Designing a nanobody against a YecA family protein

The target was a YecA family protein from Pseudomonadota, or possibly one domain of it. Its site combined helices and loops, with exposed tryptophans lying among acidic side chains.

The target sequence: MNKGVLAQATVRASEALDAVYRAFEMPAPSRIEGCPCCIDTRGTDVLLATPLREISGMALWRYVSGAFLTVGDEQDFRYLLPRILDVSVSDPANANNPEIVLGKLSLAGWDSWPPHEKAVIEMFVGAWFELALASDLAEADEGWIGWDAESVLCGAARAGVQLDRWLLRLAAPDAAPVLANIRDRFPRKPSGFWEDVPCAFHAVRVFLDQGRA

The starting nanobody: QVQLVESGGGSVQAGGSLRLSCAASGQTFLIKTMGWFRQAPGKEREGVAALRPSNGSTYYADSVKGRFTVSLDNAKNTVYLQMNSLKPEDTALYYCAAKGWSLTLTNPHARFSYWGQGTQVTVSA

A model of the two together, with the target as the first chain:
Amino acid sequence: MNKGVLAQATVRASEALDAVYRAFEMPAPSRIEGCPCCIDTRGTDVLLATPLREISGMALWRYVSGAFLTVGDEQDFRYLLPRILDVSVSDPANANNPEIVLGKLSLAGWDSWPPHEKAVIEMFVGAWFELALASDLAEADEGWIGWDAESVLCGAARAGVQLDRWLLRLAAPDAAPVLANIRDRFPRKPSGFWEDVPCAFHAVRVFLDQGRA
Amino acid sequence: QVQLVESGGGSVQAGGSLRLSCAASGQTFLIKTMGWFRQAPGKEREGVAALRPSNGSTYYADSVKGRFTVSLDNAKNTVYLQMNSLKPEDTALYYCAAKGWSLTLTNPHARFSYWGQGTQVTVSA
């Protein structure tokens, strides 16, 4: 039963991802500047020498974690973004969590990007949340509770995405096991990645405290 | 890559206690969740307890809640499973496992990518 729901969520995430690849199709930049010691001997050369859809999550890890701090600029980030999002849902060796990946959108200043680009990214992030929720629900059926939906929720907050519809989604009856797990474990004050988005954290805290009302 | 090594298994009388350890090494930044699983002869492997290193959140299976405690030593990259009030039905091969951050589109259930070799716990009546 939950495998069918998970399969549907997977298809929708794949479709949304294809739309992101199309919207951000562009020539590879000639170089990516950054600290050479932060990446292997080729630095960012591997990222530019490898076809975009073949770049591994491991190869992207140092770029993504350092983006807009020690490496890269908006142009190379936009070129790599479809693959960065792709490995977040497809490559088990990906070391970057949703909070880091989606937080880079804010650092990139994506709020000012063309509307169609923002729309495909928002559509993908929504699909990512549904995939994470479906995955957490499948774990709950097996007697194990996942935390992927909360991680994507926090990432969306760090990207500046309004959470209202996502909190409403968690309140739906079919999401009850995941909502219960989040309610049981969510911190009383901002900690970790939530520290950067205290207003969004508060909105979630209020939502969770309404509880069974 | 991540390597996980369990230790602390053994034999104990019912009502007794054991503490299992799981030392993580290698690219430990890949770890989002560390968990304990167990498999008794003729049964399917089941989740026992889990911990999220980033914020200390814990989860316990109903069958062990109140008796088992999972904890983390960040300095040693080691997760512990304190097992108290042990029962014969807790007899199993106990595995440490770790989960990364990504979801796999082709197999979303492949959530735990790194596994130890297991350590045996035997509880006598």

Every structure and outcome here came from computational prediction, and none from an experiment. Residues are numbered sequentially along each chain, not by an antibody scheme. Each mutant was made from the best nanobody so far, called the reference, and compared with it.

The F29L mutant, in CDR1, was built from the starting design and was predicted to bind about equally well. Phe29 had rested against the target's Trp61 and Ala95, whereas leucine reached only Trp61. The smaller hydrophobic side chain seemed adequate, but the reference stayed as it was.

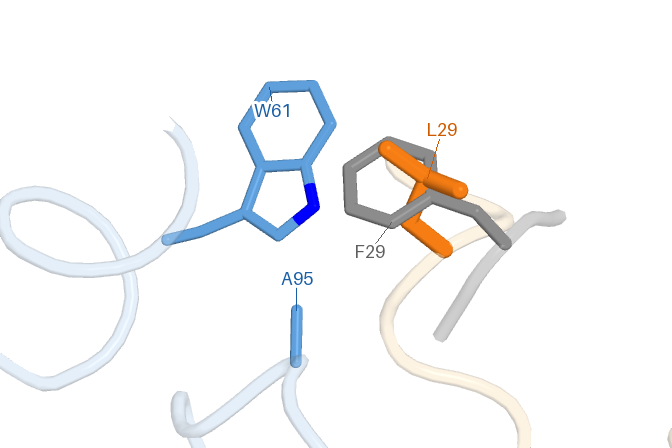
F29L beside Trp61 and Ala95, with the old side chain gray, the new one orange and target residues blue. The close-ups each come from a single predicted structure, whose polar contacts are dashed; a bond that most other predictions lack is treated as absent in the text.

R52V, in CDR2, behaved in the prediction as a poorer binder. Arg52 had lain against target Trp147, hydrogen-bonded to its backbone and formed a salt bridge with Glu150. Valine, short and uncharged, made no consistent contact, and the nanobody's Thr33 also lost touch with Trp147.

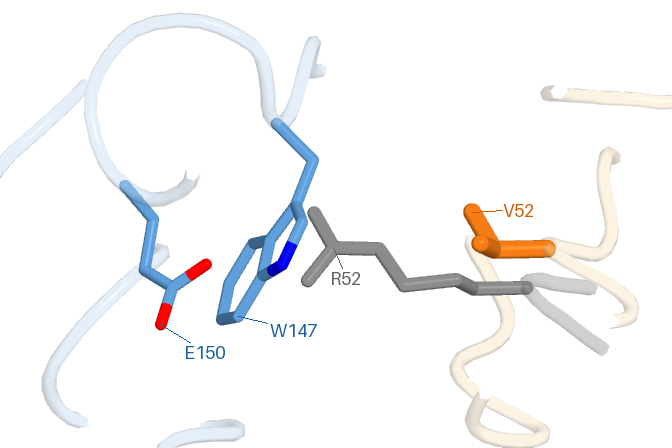
R52V with target Trp147 and Glu150.

For H109P, in CDR3, modelled binding was far weaker than that of the reference. His109 had touched target Leu6, but the mutant could not be placed reliably on the target. Proline may have distorted the loop, although no dependable contacts were available to show it.

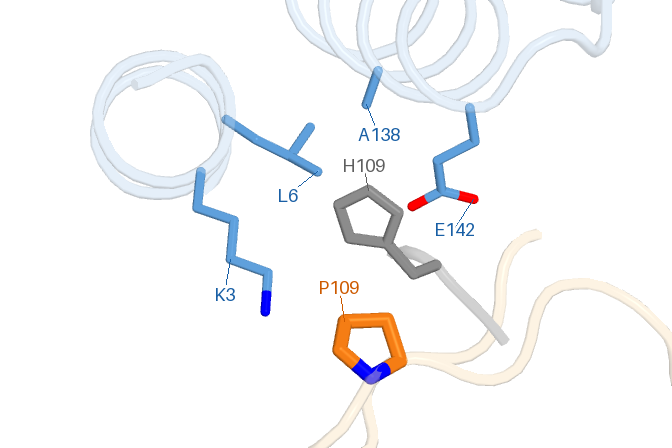
H109P laid onto the earlier pose, near target Lys3, Leu6, Ala138 and Glu142.

With R52Y, predicted affinity was lower. Tyrosine preserved both the packing and the backbone hydrogen bond with target Trp147, but gave up the salt bridge to Glu150, and nanobody Thr33 again lost its contact. Together with valine, this suggested that position 52 benefited from a positive charge.

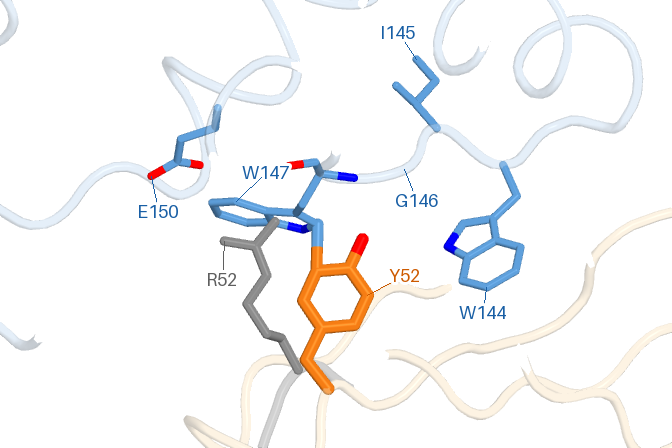
R52Y with target Trp144, Trp147 and Glu150.

Given F29M, affinity was expected to increase, and this mutant became the reference. Methionine kept target Trp61 and Ala95 and added Met58, so its flexible chain perhaps fitted this hydrophobic patch better. Nanobody Arg52 also traded its hydrogen bond with Trp147 for one with target Ser151 and gained a salt bridge to Glu99, though that bridge had appeared with F29L without any overall gain.

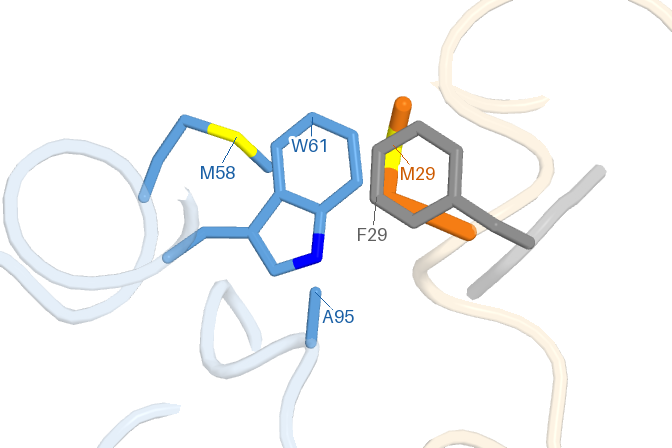
F29M with target Met58, Trp61 and Ala95.

R111Y, in CDR3, was unfavorable for computed binding. Arg111 had lain along the target's Glu139 and Glu142, pairing its charge with the latter. Tyrosine touched only Glu139, and nanobody Tyr59 came away from target Ile145. A neutral ring probably suited this acidic stretch less well.

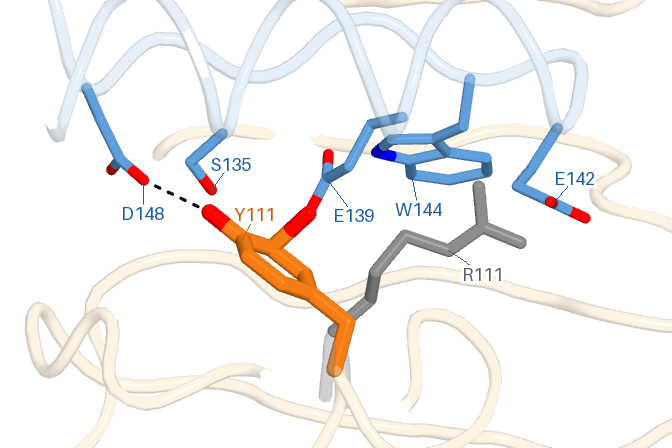
R111Y with target Glu139, Glu142 and Asp148.

The K32Q mutant, in CDR1, was the stronger predicted binder and became the reference. Lysine's salt bridge to target Asp148 turned into a hydrogen bond from glutamine. That exchange alone did not explain the gain, although a neutral amide can cost less than a charge to remove from water.

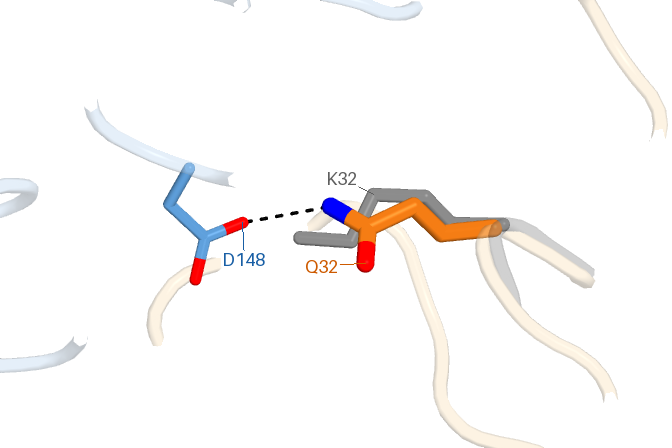
K32Q with target Asp148.

L30M, also in CDR1, behaved as an improved binder in the prediction and was carried forward with F29M/K32Q. Leu30 had contacted target Met58, Ala93 and Ala95, while methionine kept just Met58 and Ala93. No new partner accounted for the improvement; the unbranched chain may simply have sat more comfortably.

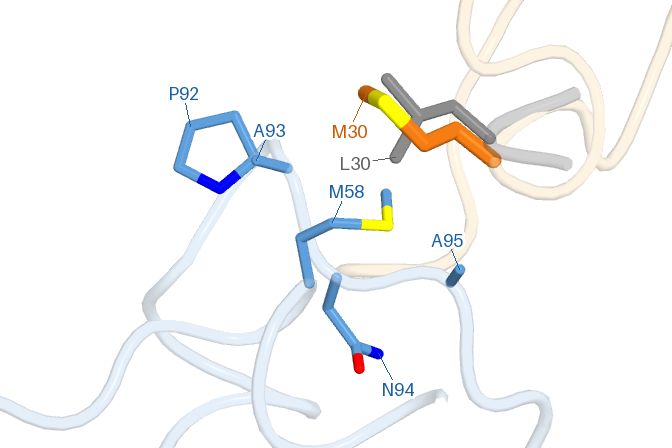
L30M with target Met58, Ala93 and Ala95.

For L103F, in CDR3, modelled binding was weaker than that of the reference. Leu103 had nestled against target Leu131, Ala132 and Asp148, with a backbone hydrogen bond to Ser88. Phenylalanine added packing against Val89 and Ser135, and the backbone bond moved to Val89. The larger ring may have pushed the loop out of its preferred alignment.

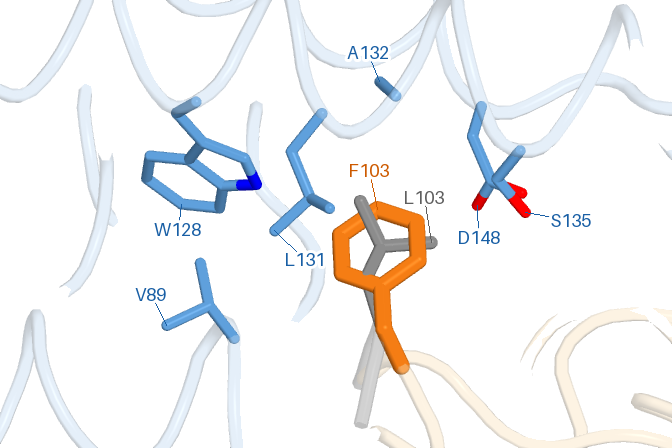
L103F with target Val89, Leu131, Ala132, Ser135 and Asp148.

With H109Y, predicted affinity was lower. In this reference, His109 lay against target Glu142 and hydrogen-bonded to it. Tyrosine instead met target Lys3 and Leu6, bonding to the Lys3 backbone, which apparently did not make up for leaving Glu142.

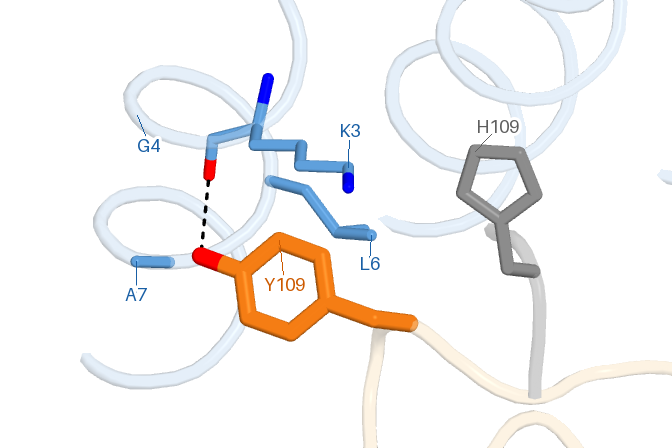
H109Y near target Lys3 and Leu6, with the old binder laid onto the new pose.

Given T33L, in CDR1, affinity was expected to fall sharply. Both side chains touched target Trp147, but other contacts disappeared: nanobody Met29 lost target Met58, Tyr59 lost its hydrogen bond to target Gly143, and His109 no longer packed against target Glu142. The bulkier leucine may have shifted the whole nanobody.

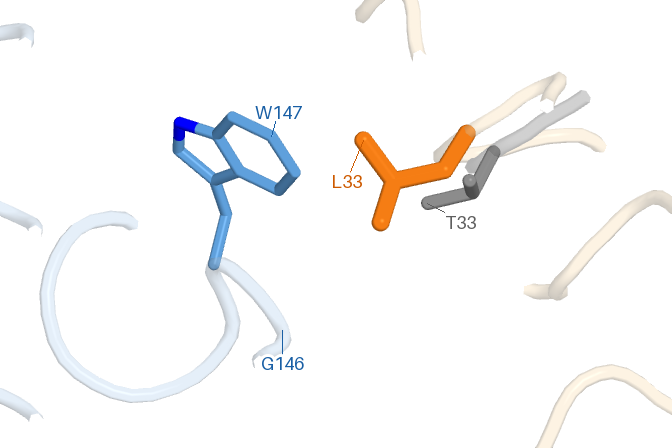
T33L with target Gly146 and Trp147.

L103Y was strongly unfavorable for computed binding. Tyrosine touched the same target residues as phenylalanine had and even hydrogen-bonded to Asp148. However, its backbone bond moved from target Ser88 to Ser90, and the nanobody's Met29 and His109 lost packing against Met58 and Glu142, respectively. Both aromatic rings seemed too large for this position.

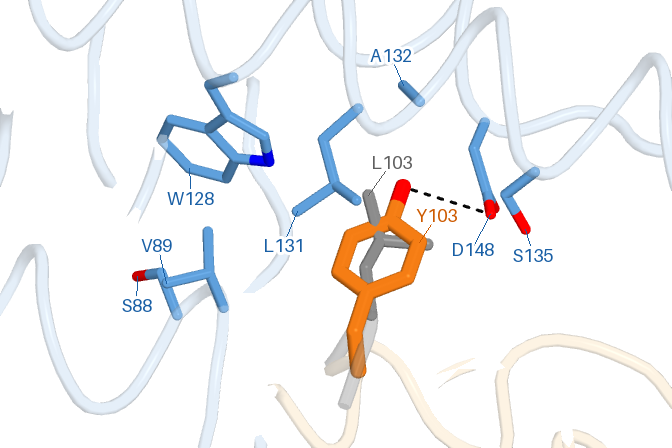
L103Y with target Ser88, Val89, Leu131, Ala132 and Asp148.

The T104R mutant, in CDR3, was predicted to be the weaker binder. Thr104 had rested on target Ser90 and Asp91. Arginine kept Ser90 and gained a backbone bond to Val89, but left Asp91 despite their opposite charges. Nanobody Ser102 lost its bond to target Val87, and Met29 and Tyr59 each lost some packing, suggesting a disturbance that spread beyond the loop.

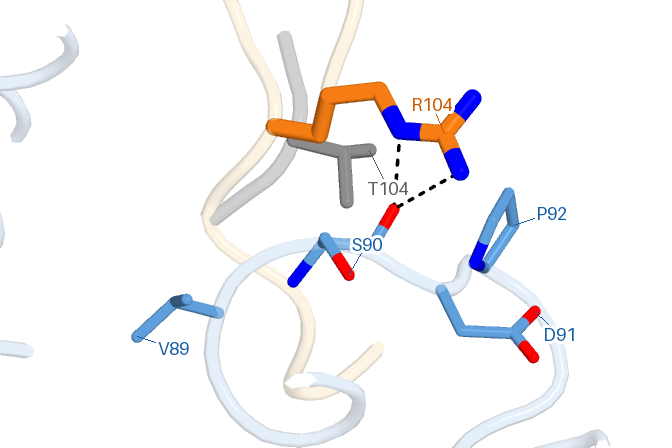
T104R with target Val89, Ser90 and Asp91.

M30S behaved in the prediction as a poorer binder. Methionine's contacts with target Met58 and Ala93 gave way to contact with Ala95 alone. Small, polar serine probably could not cover the surface that leucine and methionine had both reached.

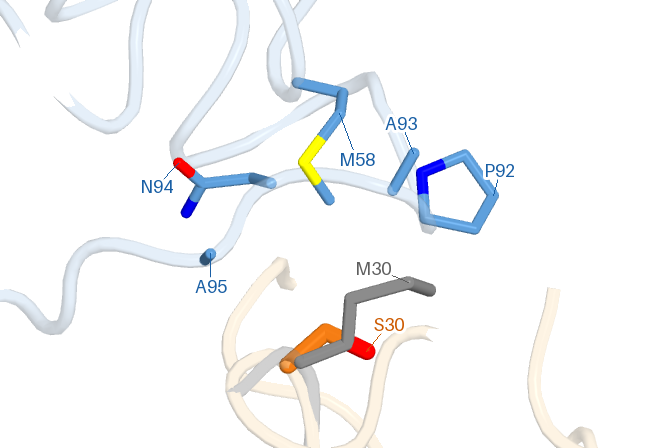
M30S with target Met58, Ala93 and Ala95.

For H109F, modelled binding was far weaker than that of the reference. Phenylalanine could not supply histidine's side-chain hydrogen bond to target Glu142, but the mutant had no trustworthy placement, so the cause remained uncertain. Histidine had now outperformed proline, tyrosine and phenylalanine, perhaps because it was both compact and polar.

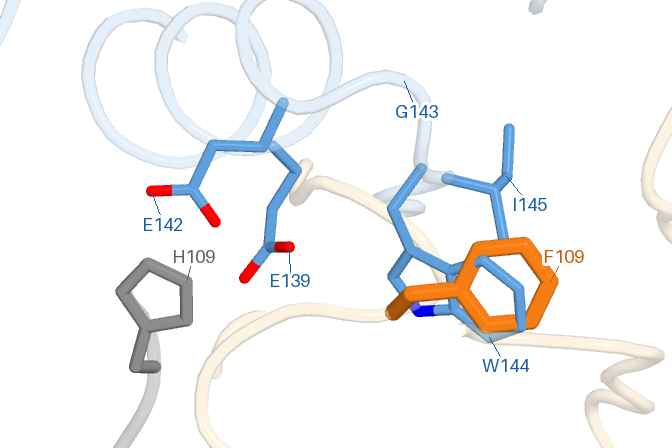
H109F laid onto the earlier pose, near target Glu139, Glu142 and Trp144.

With W101H, in CDR3, predicted affinity was similar, and the reference kept its tryptophan. Trp101 had covered target Ala95, Asn96, Asn97 and Pro98, and histidine retained all but Pro98. A smaller ring appeared sufficient along this loop.

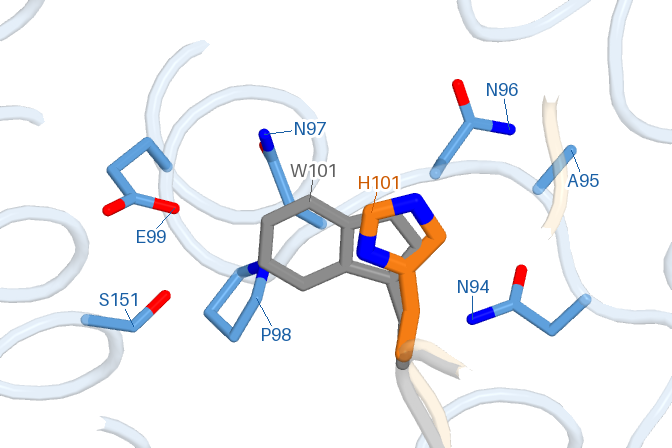
W101H with target Ala95, Asn96, Asn97 and Pro98.

Given S57V, in CDR2, affinity was expected to drop steeply. Valine kept serine's contact with target Trp147 and added Arg185, while nanobody Arg52 regained its bond to the Trp147 backbone. Yet nanobody Ala50 lost Trp147, and Leu103 lost its backbone bond to target Ser88. A branched side chain may have crowded the tryptophan and altered the fit farther away.

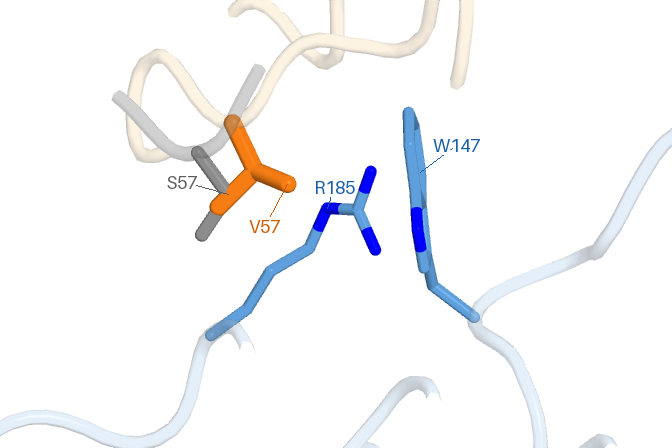
S57V with target Trp147 and Arg185.

The best design overall was therefore F29M/L30M/K32Q, with all its mutations in CDR1. It was predicted to bind far better than the starting nanobody, and its interface was modelled with confidence.

Its sequence: QVQLVESGGGSVQAGGSLRLSCAASGQTMMIQTMGWFRQAPGKEREGVAALRPSNGSTYYADSVKGRFTVSLDNAKNTVYLQMNSLKPEDTALYYCAAKGWSLTLTNPHARFSYWGQGTQVTVSA

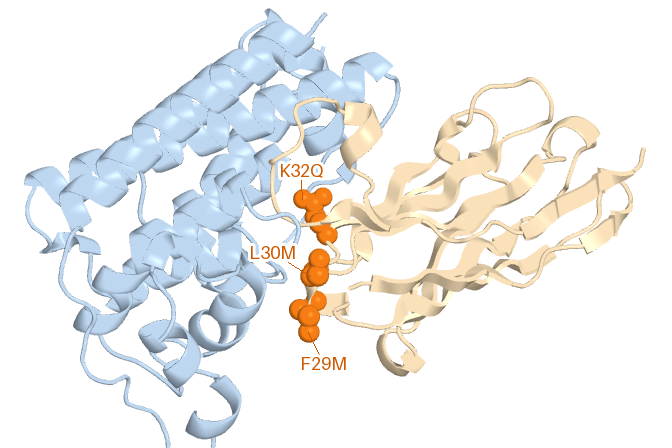
The final complex, with the target pale blue, the nanobody pale orange and the F29M/L30M/K32Q side chains as orange spheres.

So what did this target want from a binder? The predictions favored flexible hydrophobic side chains at nanobody positions 29 and 30, with methionines covering target Met58, Trp61, Ala93 and Ala95, and a neutral glutamine at 32 facing Asp148. Around target Trp147, they favored small residues at 33 and 57, plus an arginine at 52 reaching Glu99 and Glu150. The nanobody's Phe37, Ala50, Tyr59 and Phe112 surrounded target Trp144, although no mutation tested them.

In CDR3, the predictions favored leucine at 103 against target Leu131 and Ala132, threonine at 104 beside Ser90 and Asp91, histidine at 109 for Glu142, and arginine at 111 toward the acidic surface. Position 101 accepted either tryptophan or histidine. They argued against removing either arginine, shrinking 30 to serine, adding bulk at 33, 57, 103 or 104, and replacing His109 with proline or a larger ring. Several weaker predicted binders had gained contacts at the mutated position, so each new contact had to be weighed against what moved elsewhere.